The target is a DUF2478 domain-containing protein from an unclassified Hyphomicrobium.

Target sequence: MFNSDDRSVVKIGGASAALHGIEADRIVAVQGGETADIQALLSSLAEQWCANGLKVVGVVEDITPGVRKACGGSVLRNVCSGARYALYQDLGSNSTACCLDPAGVADACQDVIREMDACDVVVLSKFGKLEAERSGLLDAFVRAGFLSKPVLTSASPAFSPSYLGFVGQFGALVPADESYLKAWMSRHRH

Starting minibinder sequence: SREEQLERIEELSEEFLEKNPDALKMDPLEAFEAFQDEMEEEGREGSISLPEFAIYLQIYKRLRQ

Folding the sequences together gives this model.
């Protein structure tokens, strides 16, 4: 437990040194491949990390194999609890409009935030259109930064500029490569 | 450059937190919105990103404890 005298001495120099120590890859977004393959990679890593004793929080997209509607028909799945959240509203088989389910995405985001405090890593399905517009899973990205948690996510090429602008000096785009991401996790333990 | 941006993150965030110490008790998104409002009034909007501010806020708060 710190006392008040220690705080006054450390403040001026310590913040600069601590900031310089924060990794340029604290937040990583995978790119390369189909959405379904990327989400399967994130899900597989979350499962492996949980099996190895890490506390993983977050969501991935469960994408049903086979024919999909224009909107995808996928759900968000909480990687620890298995809770499922509707990602898109079902507007019928003839609809050409994609309509996100704001309640499902909001519920997923809040559940991730509630469990984040003690986690070792946060897995967020993607940084996409909603996050670029400051909605969707954005609050989970912010909370992870505040709690100093490493973040694994994805971003399609269309959202690379928005993602890079968002993460600034503390994030990167990385290949969808399991060996790379396992090494990344090892570097960010603790 | 990274060094220049890290200096900007520290300078702007620390100035804001010294002027607005209650921000240390806010939700990070709320604190960032207040930070952006002040930067906009000073003509410095967009100087640092939300995660950059949130990460610095955590460091600042930890070192003051």
């Amino acid at each position: 437990m710190f006392n008040s005298d220690d705080r006054s001495v450390v403040k001026i120099g310590g913040a600069s040194a601590a900031l310089h120590g924060i990794e340029a890859d604290r937040i990583v977004a995978v790119q390369g491949g189909e959405t379904a393959d990327i989400q399967a990679l994130l899900s597989s890593l979350a499962e492996q990390w949980c099996a190895n004793g890490l506390k993983v929080v977050g969501v991935v997209e469960d994408i049903t194999p086979g024919v999909r509607k224009a909107c995808g028909g996928s759900v968000l799945r909480n990687v620890c609890s298995g809770a499922r959240y509707a990602l898109y509203q079902d507007l019928g088989s003839n609809s050409t409009a994609c309509c996100l389910d704001p309640a499902g995405v909001a519920d997923a985001c809040q559940d991730v935030i509630r469990e984040m405090d003690a986690c070792d890593v946060v897995v967020l399905s993607k940084f996409g259109k909603l996050e670029a517009e400051r909605s969707g899973l954005l609050d989970a990205f912010v909370r992870a930064g505040f709690l100093s948690k490493p973040v694994l996510t994805s971003a399609s090429p269309a959202f690379s500029p928005s993602y890079l602008g968002f993460v600034g000096q503390f994030g990167a785009l990385v290949p969808a490569d399991e060996s790379y991401l396992k090494a990344w996790m090892s570097r960010h333990r603790h | 450059s990274r060094e220049e941006q890290l200096e900007r993150i520290e300078e702007l965030s620390e100035e804001f937190l010294e002027k607005n110490p209650d921000a240390l008790k806010m939700d990070p998104l709320e604190a960032f919105e207040a930070f952006q409002d002040e930067m906009e009034e000073e003509g410095r909007e967009g100087s640092i990103s939300l995660p950059e501010f949130a990460i610095y806020l955590q460091i600042y708060k930890r070192l003051r404890q």

Every structure and binding outcome here is a prediction, with no laboratory measurement behind it.

## Design 1: I9→V and I55→K

The starting binder is our template, the best design so far. Its I9 rests against target L19 and F170, and its I55 against I22, G145 and F170. What happens with I9→V and I55→K together?

Predicted affinity is far lower, and the binder cannot be placed reliably. Burying lysine's charge among nonpolar residues is a plausible cause, though the smaller valine may contribute. The template stays as it is.

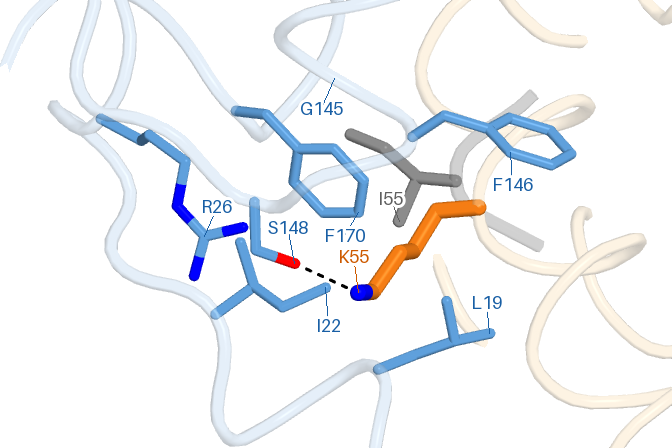
I55→K, with the old side chain in gray, the new one in orange and target residues, including I22, G145 and F170, in blue. Throughout, dashed lines are the polar contacts of just the one model drawn; the discussion ignores those that don't recur across predictions.

## Design 2: E52→Q

In helix 4, binder E52 lies against target G168 and F170 and hydrogen-bonds to the backbone of Q169. How does E52→Q, similar in shape but neutral, compare?

The substitution is predicted to diminish binding and is dropped. The bound arrangement becomes uncertain, but one possibility is that a carboxylate accepts the backbone hydrogen bond better than an amide does.

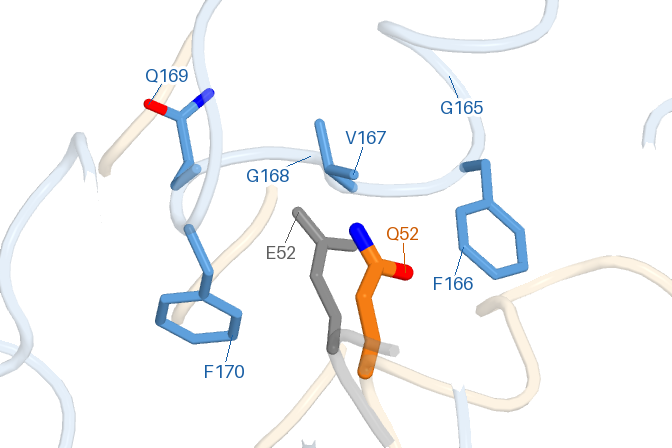
E52→Q beside target G168, Q169 and F170.

## Design 3: L50→W

Binder L50, early in helix 4, touches target V142 and F166. What does the larger side chain of L50→W do here?

Predicted affinity is lower, so leucine stays. No dependable model of the complex emerges; perhaps the rigid indole is too bulky for the space leucine occupies.

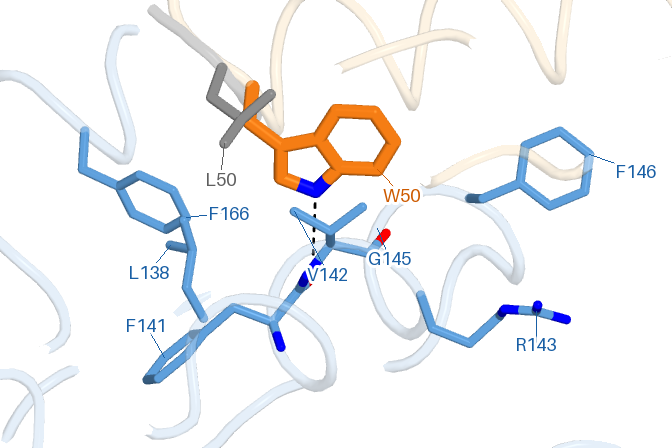
L50→W with target V142, F146 and F166.

## Design 4: I59→L

Farther along helix 4, binder I59 meets target A15, A18, L19 and I22. Does it matter if I59→L moves the side chain's branch point?

It does: the design has lower predicted affinity and is set aside. Its position on the target is unresolved, so we can only infer that this patch distinguishes between shapes of equal size.

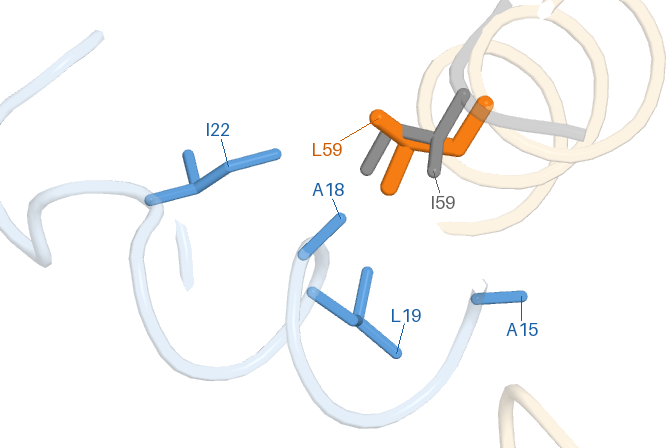
I59→L among target A15, A18, L19 and I22.

## Design 5: A54→V and K61→I

Binder A54 sits against target F146, while K61, also in helix 4, only grazes it. What should we expect from A54→V with K61→I?

The pair is predicted to boost binding, and this design becomes the template. V54 reaches target V142 as well as F146, and I61 settles against F146. Fuller burial of this nonpolar surface probably helps, though we cannot credit either substitution alone.

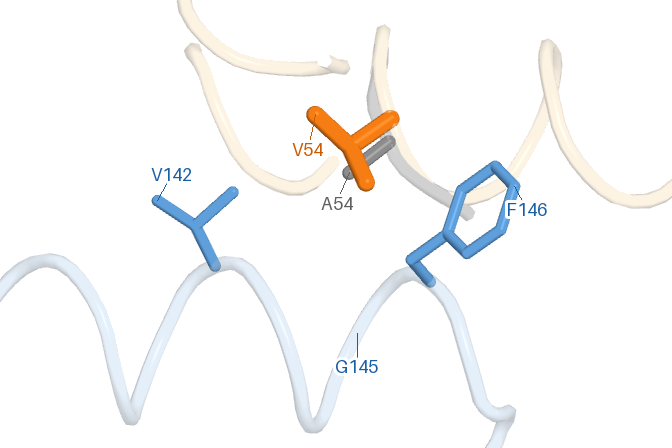
A54→V next to target V142, G145 and F146.

## Design 6: I55→F

In the new template, binder I55 contacts target G145 and F170. How does an aromatic ring fare here, with I55→F?

Predicted affinity is much lower, and isoleucine is retained. F55 keeps those neighbors and also touches target I22 and R26, so the contacts alone do not explain the loss. Taken with the lysine design, this suggests a site that needs a compact nonpolar side chain.

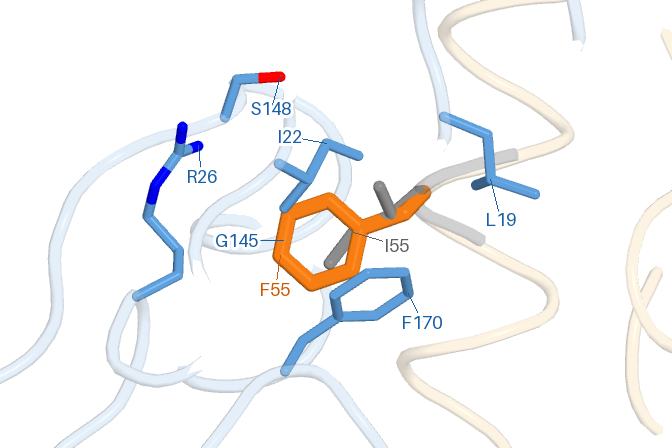
I55→F with target I22, R26, G145 and F170.

## Design 7: L6→Y

Over in helix 1, binder L6 leans on target L19, H20 and F170. What follows from L6→Y?

This substitution is predicted to diminish binding greatly, leaving the template unchanged. The binder has no trustworthy placement. Tyrosine's ring may crowd the site, or its hydroxyl may be buried without a partner.

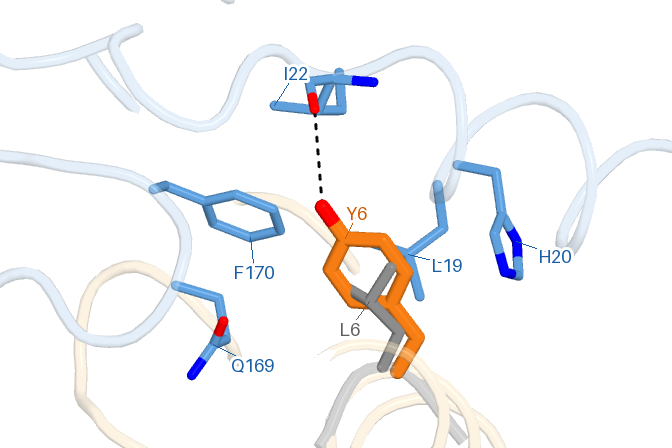
L6→Y near target L19, H20 and F170.

## Design 8: P28→M

Binder P28 begins helix 3 and touches target F146. Which way does the longer, more flexible side chain of P28→M take us?

Toward lower predicted affinity, so proline remains. M28 reaches target V142 and R143 as well as F146, but elsewhere binder R2 loses its packing against target Q169, and binder E3 its hydrogen bond to target H20. The local gain may come at the price of shifting helix 1.

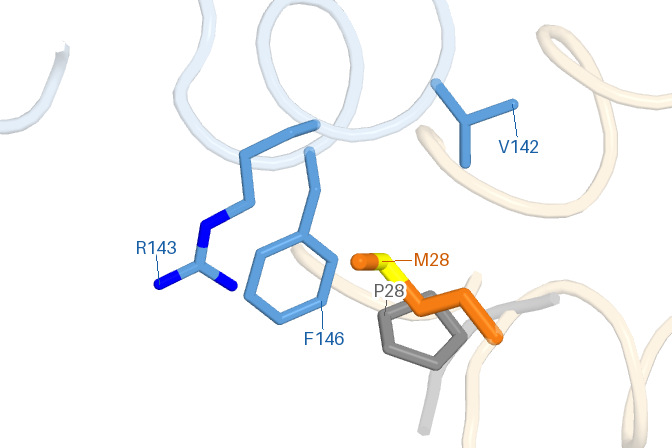
P28→M alongside target V142, R143 and F146.

## Design 9: S49→Q

From the loop before helix 4, binder S49 hydrogen-bonds to the backbone of target F166. What comes of a longer polar residue, S49→Q?

Predicted affinity is lower, and the template keeps serine. Q49 lies against target G165 without the hydrogen bond, and binder I9 loses touch with target F170. Serine's short reach probably puts its hydroxyl just where the backbone can use it.

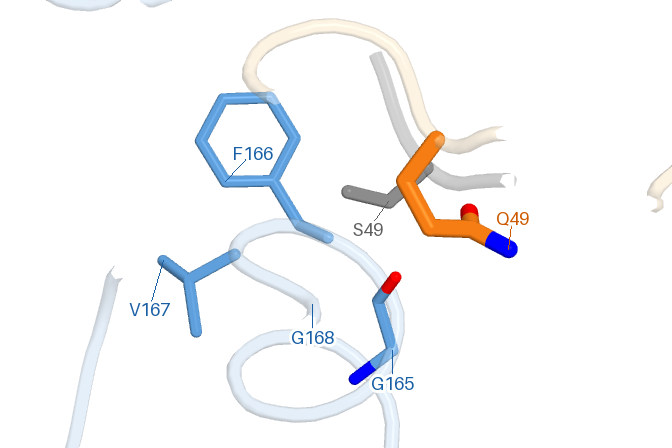
S49→Q by target G165, F166 and G168.

## Design 10: Q36→E

In the current template, Q36 of helix 3 makes only glancing contact with target R134. What is the effect of Q36→E?

Predicted affinity is higher, and E36 joins V54 and I61 in the template. The glutamate forms a salt bridge with target R134. Because the side chain hardly changes size, charge complementarity is the likely reason.

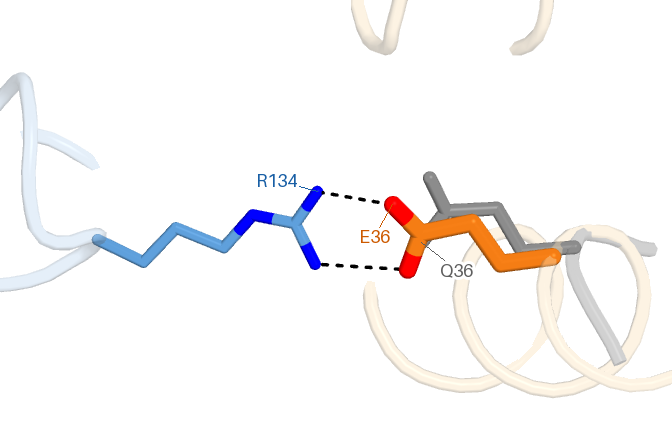
Q36→E and target R134.

## Design 11: L29→Q

Binder L29, in helix 3, just brushes target D139 and V142. How does making it polar with L29→Q play out?

The change is predicted to diminish binding sharply and is discarded. Q29 only skims target L138, D139 and V142, while binder L50 loses contact with target F166. Such faint local contacts explain little; leucine may instead support the binder's own fold and so help position helix 4.

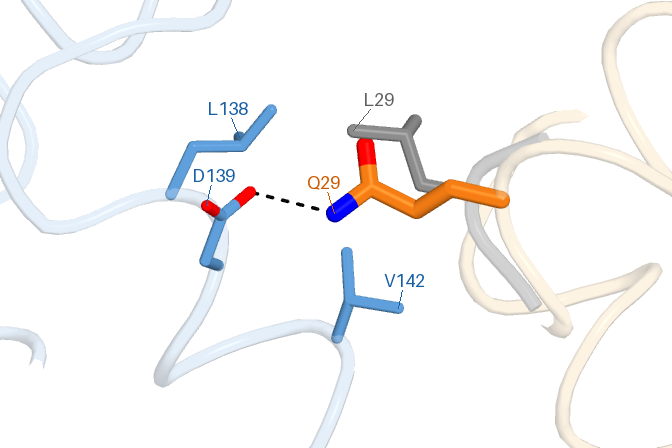
L29→Q near target L138, D139 and V142.

## Design 12: R2→K

Binder R2, in helix 1, hydrogen-bonds to the backbones of target I22 and Q169 and also rests against Q169. With R2→K, are two positive residues interchangeable?

Here they are not: predicted affinity is far lower, and arginine stays. K2 still touches Q169, but the hydrogen bonds are gone. Arginine's broad guanidinium group can apparently bridge separate target loops in a way that lysine's amine cannot.

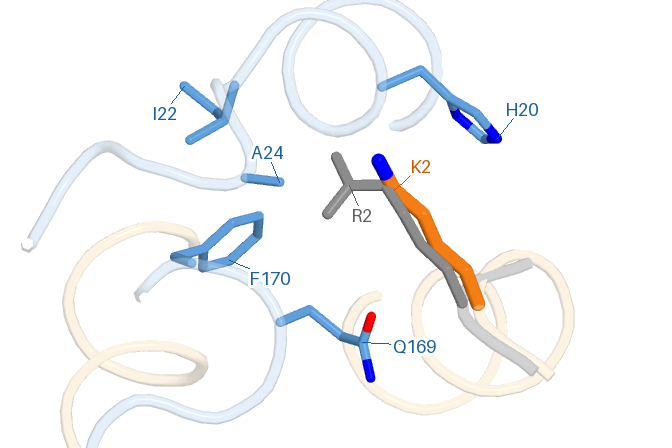
R2→K with target I22, A24 and Q169.

## Design 13: P51→L

Near the start of helix 4, binder P51 contacts target I27 and F166. What happens when P51→L replaces its ring?

The substitution is predicted to boost binding greatly and enters the template. L51 keeps those contacts, adds target V167 and F170, and makes a backbone-to-backbone hydrogen bond with F166. Leucine offers both a longer nonpolar reach and the backbone NH that proline lacks, and either could help.

The binder also seems to settle differently. Its F32 now lies against target R134 and its E33 forms a salt bridge with that arginine, while its I55 leaves target G145.

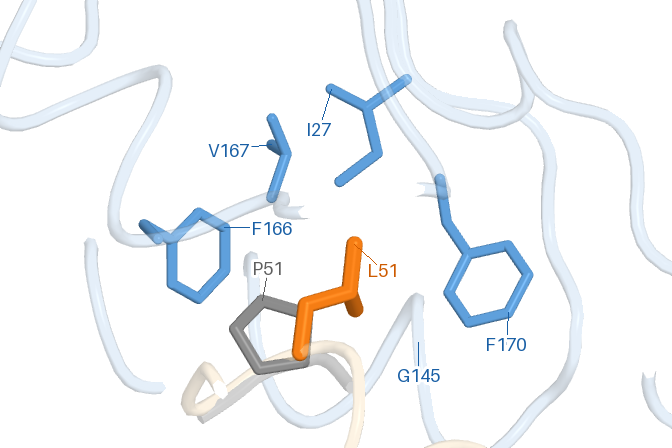
P51→L among target I27, F166, V167 and F170.

## Design 14: L57→F

Binder L57, midway along helix 4, touches target F146. What does L57→F bring by setting one ring beside another?

Predicted affinity is about the same, so the template keeps leucine. F57 still contacts F146, binder I61 loses its contact with that ring, and binder R2 gains one with target A24. The gains and losses may simply cancel.

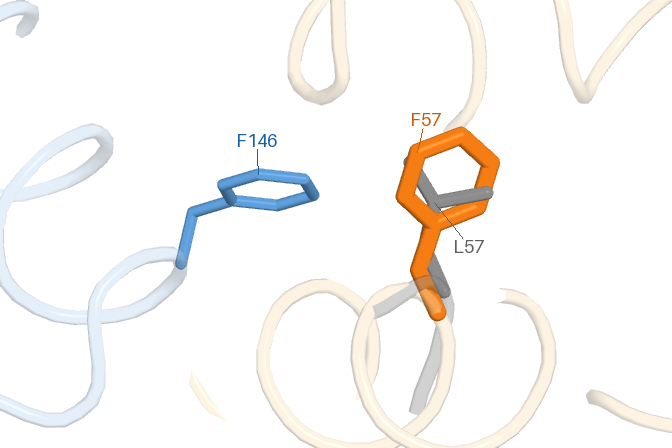
L57→F beside target F146.

## Design 15: L63→A

Near the binder's C-terminus, L63 covers target G14 and A15. How does trimming it with L63→A affect the design?

Predicted binding is essentially unchanged, and the template stands. A63 makes no lasting contact with the target, which suggests that leucine's contacts at this edge contribute little.

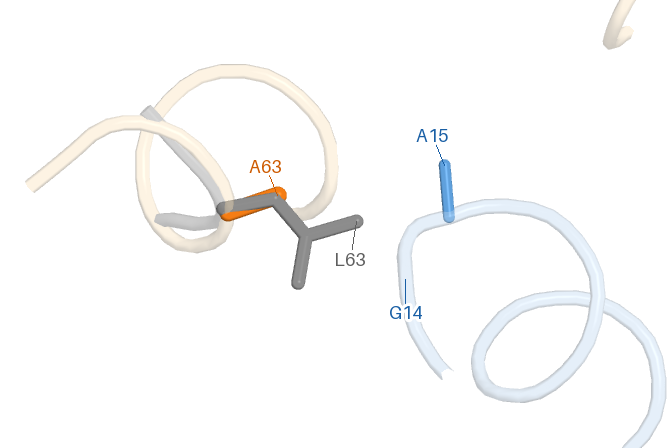
L63→A opposite target G14 and A15.

## Design 16: S49→F and E52→S

Binder S49 touches target F166 and hydrogen-bonds to its backbone; binder E52 meets target G168 and F170 and bonds to the backbone of Q169. What do S49→F and E52→S do together?

Predicted affinity is much lower, and neither is kept. F49 lies against target G165 and G168, and S52 against F170, without the original hydrogen bonds. Elsewhere, binder Q5, D27 and L29 gain interactions with target Q169, R143 and D139, respectively, but binder I9 lets go of target L19, and binder F32 and E33 of target R134. Losing the backbone bonds is a likely cause, consistent with S49→Q and E52→Q, though we cannot apportion the effect.

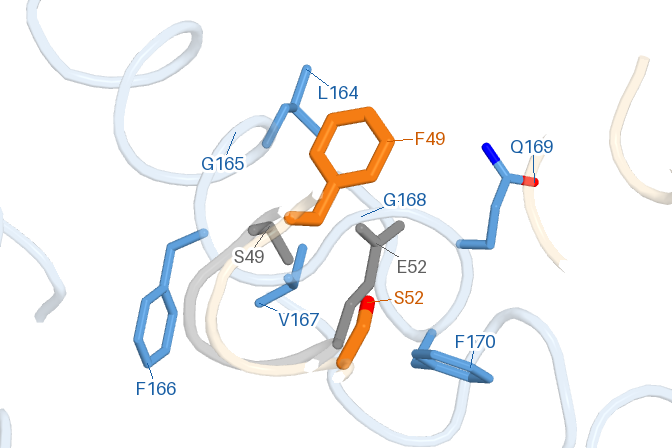
S49→F and E52→S along target G165, F166, G168, Q169 and F170.

## What the predictions favor

The best design overall is design 13, which carries Q36→E, P51→L, A54→V and K61→I. Its predicted affinity is far higher than the starting binder's, and its interface is modelled with confidence.

Final sequence: SREEQLERIEELSEEFLEKNPDALKMDPLEAFEAFEDEMEEEGREGSISLLEFVIYLQIYIRLRQ

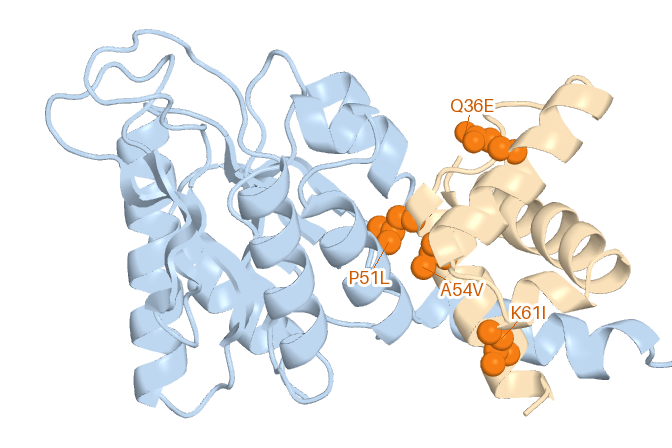
The whole final complex, with the target in pale blue, the binder in pale orange and the side chains that differ from the start as orange spheres.

So what does this target want from a binder? The predictions favor aliphatic side chains of particular shapes along helix 4: leucine at 50 and 51 against target F166 and its neighbors, isoleucine at 55 against I22 and F170, and isoleucine at 59 against A15, A18 and L19. Binder V54 and I61 are favored as a pair around target F146. Outside that helix, the predictions prefer keeping binder L6, P28 and L29, even though L29 scarcely meets the target.

They also favor precisely placed polar groups. Arginine at binder position 2, serine at 49 and glutamate at 52 hydrogen-bond to the target's backbone, while glutamate at 36 pairs with target R134.

Binder position 57 tolerates phenylalanine and 63 tolerates alanine, with no predicted gain. The predictions argue against large aromatics at 6, 50 and 55, a polar residue at 29 and, probably, a charge at 55. Even conservative substitutions at 2, 52 and 59 are predicted to diminish binding.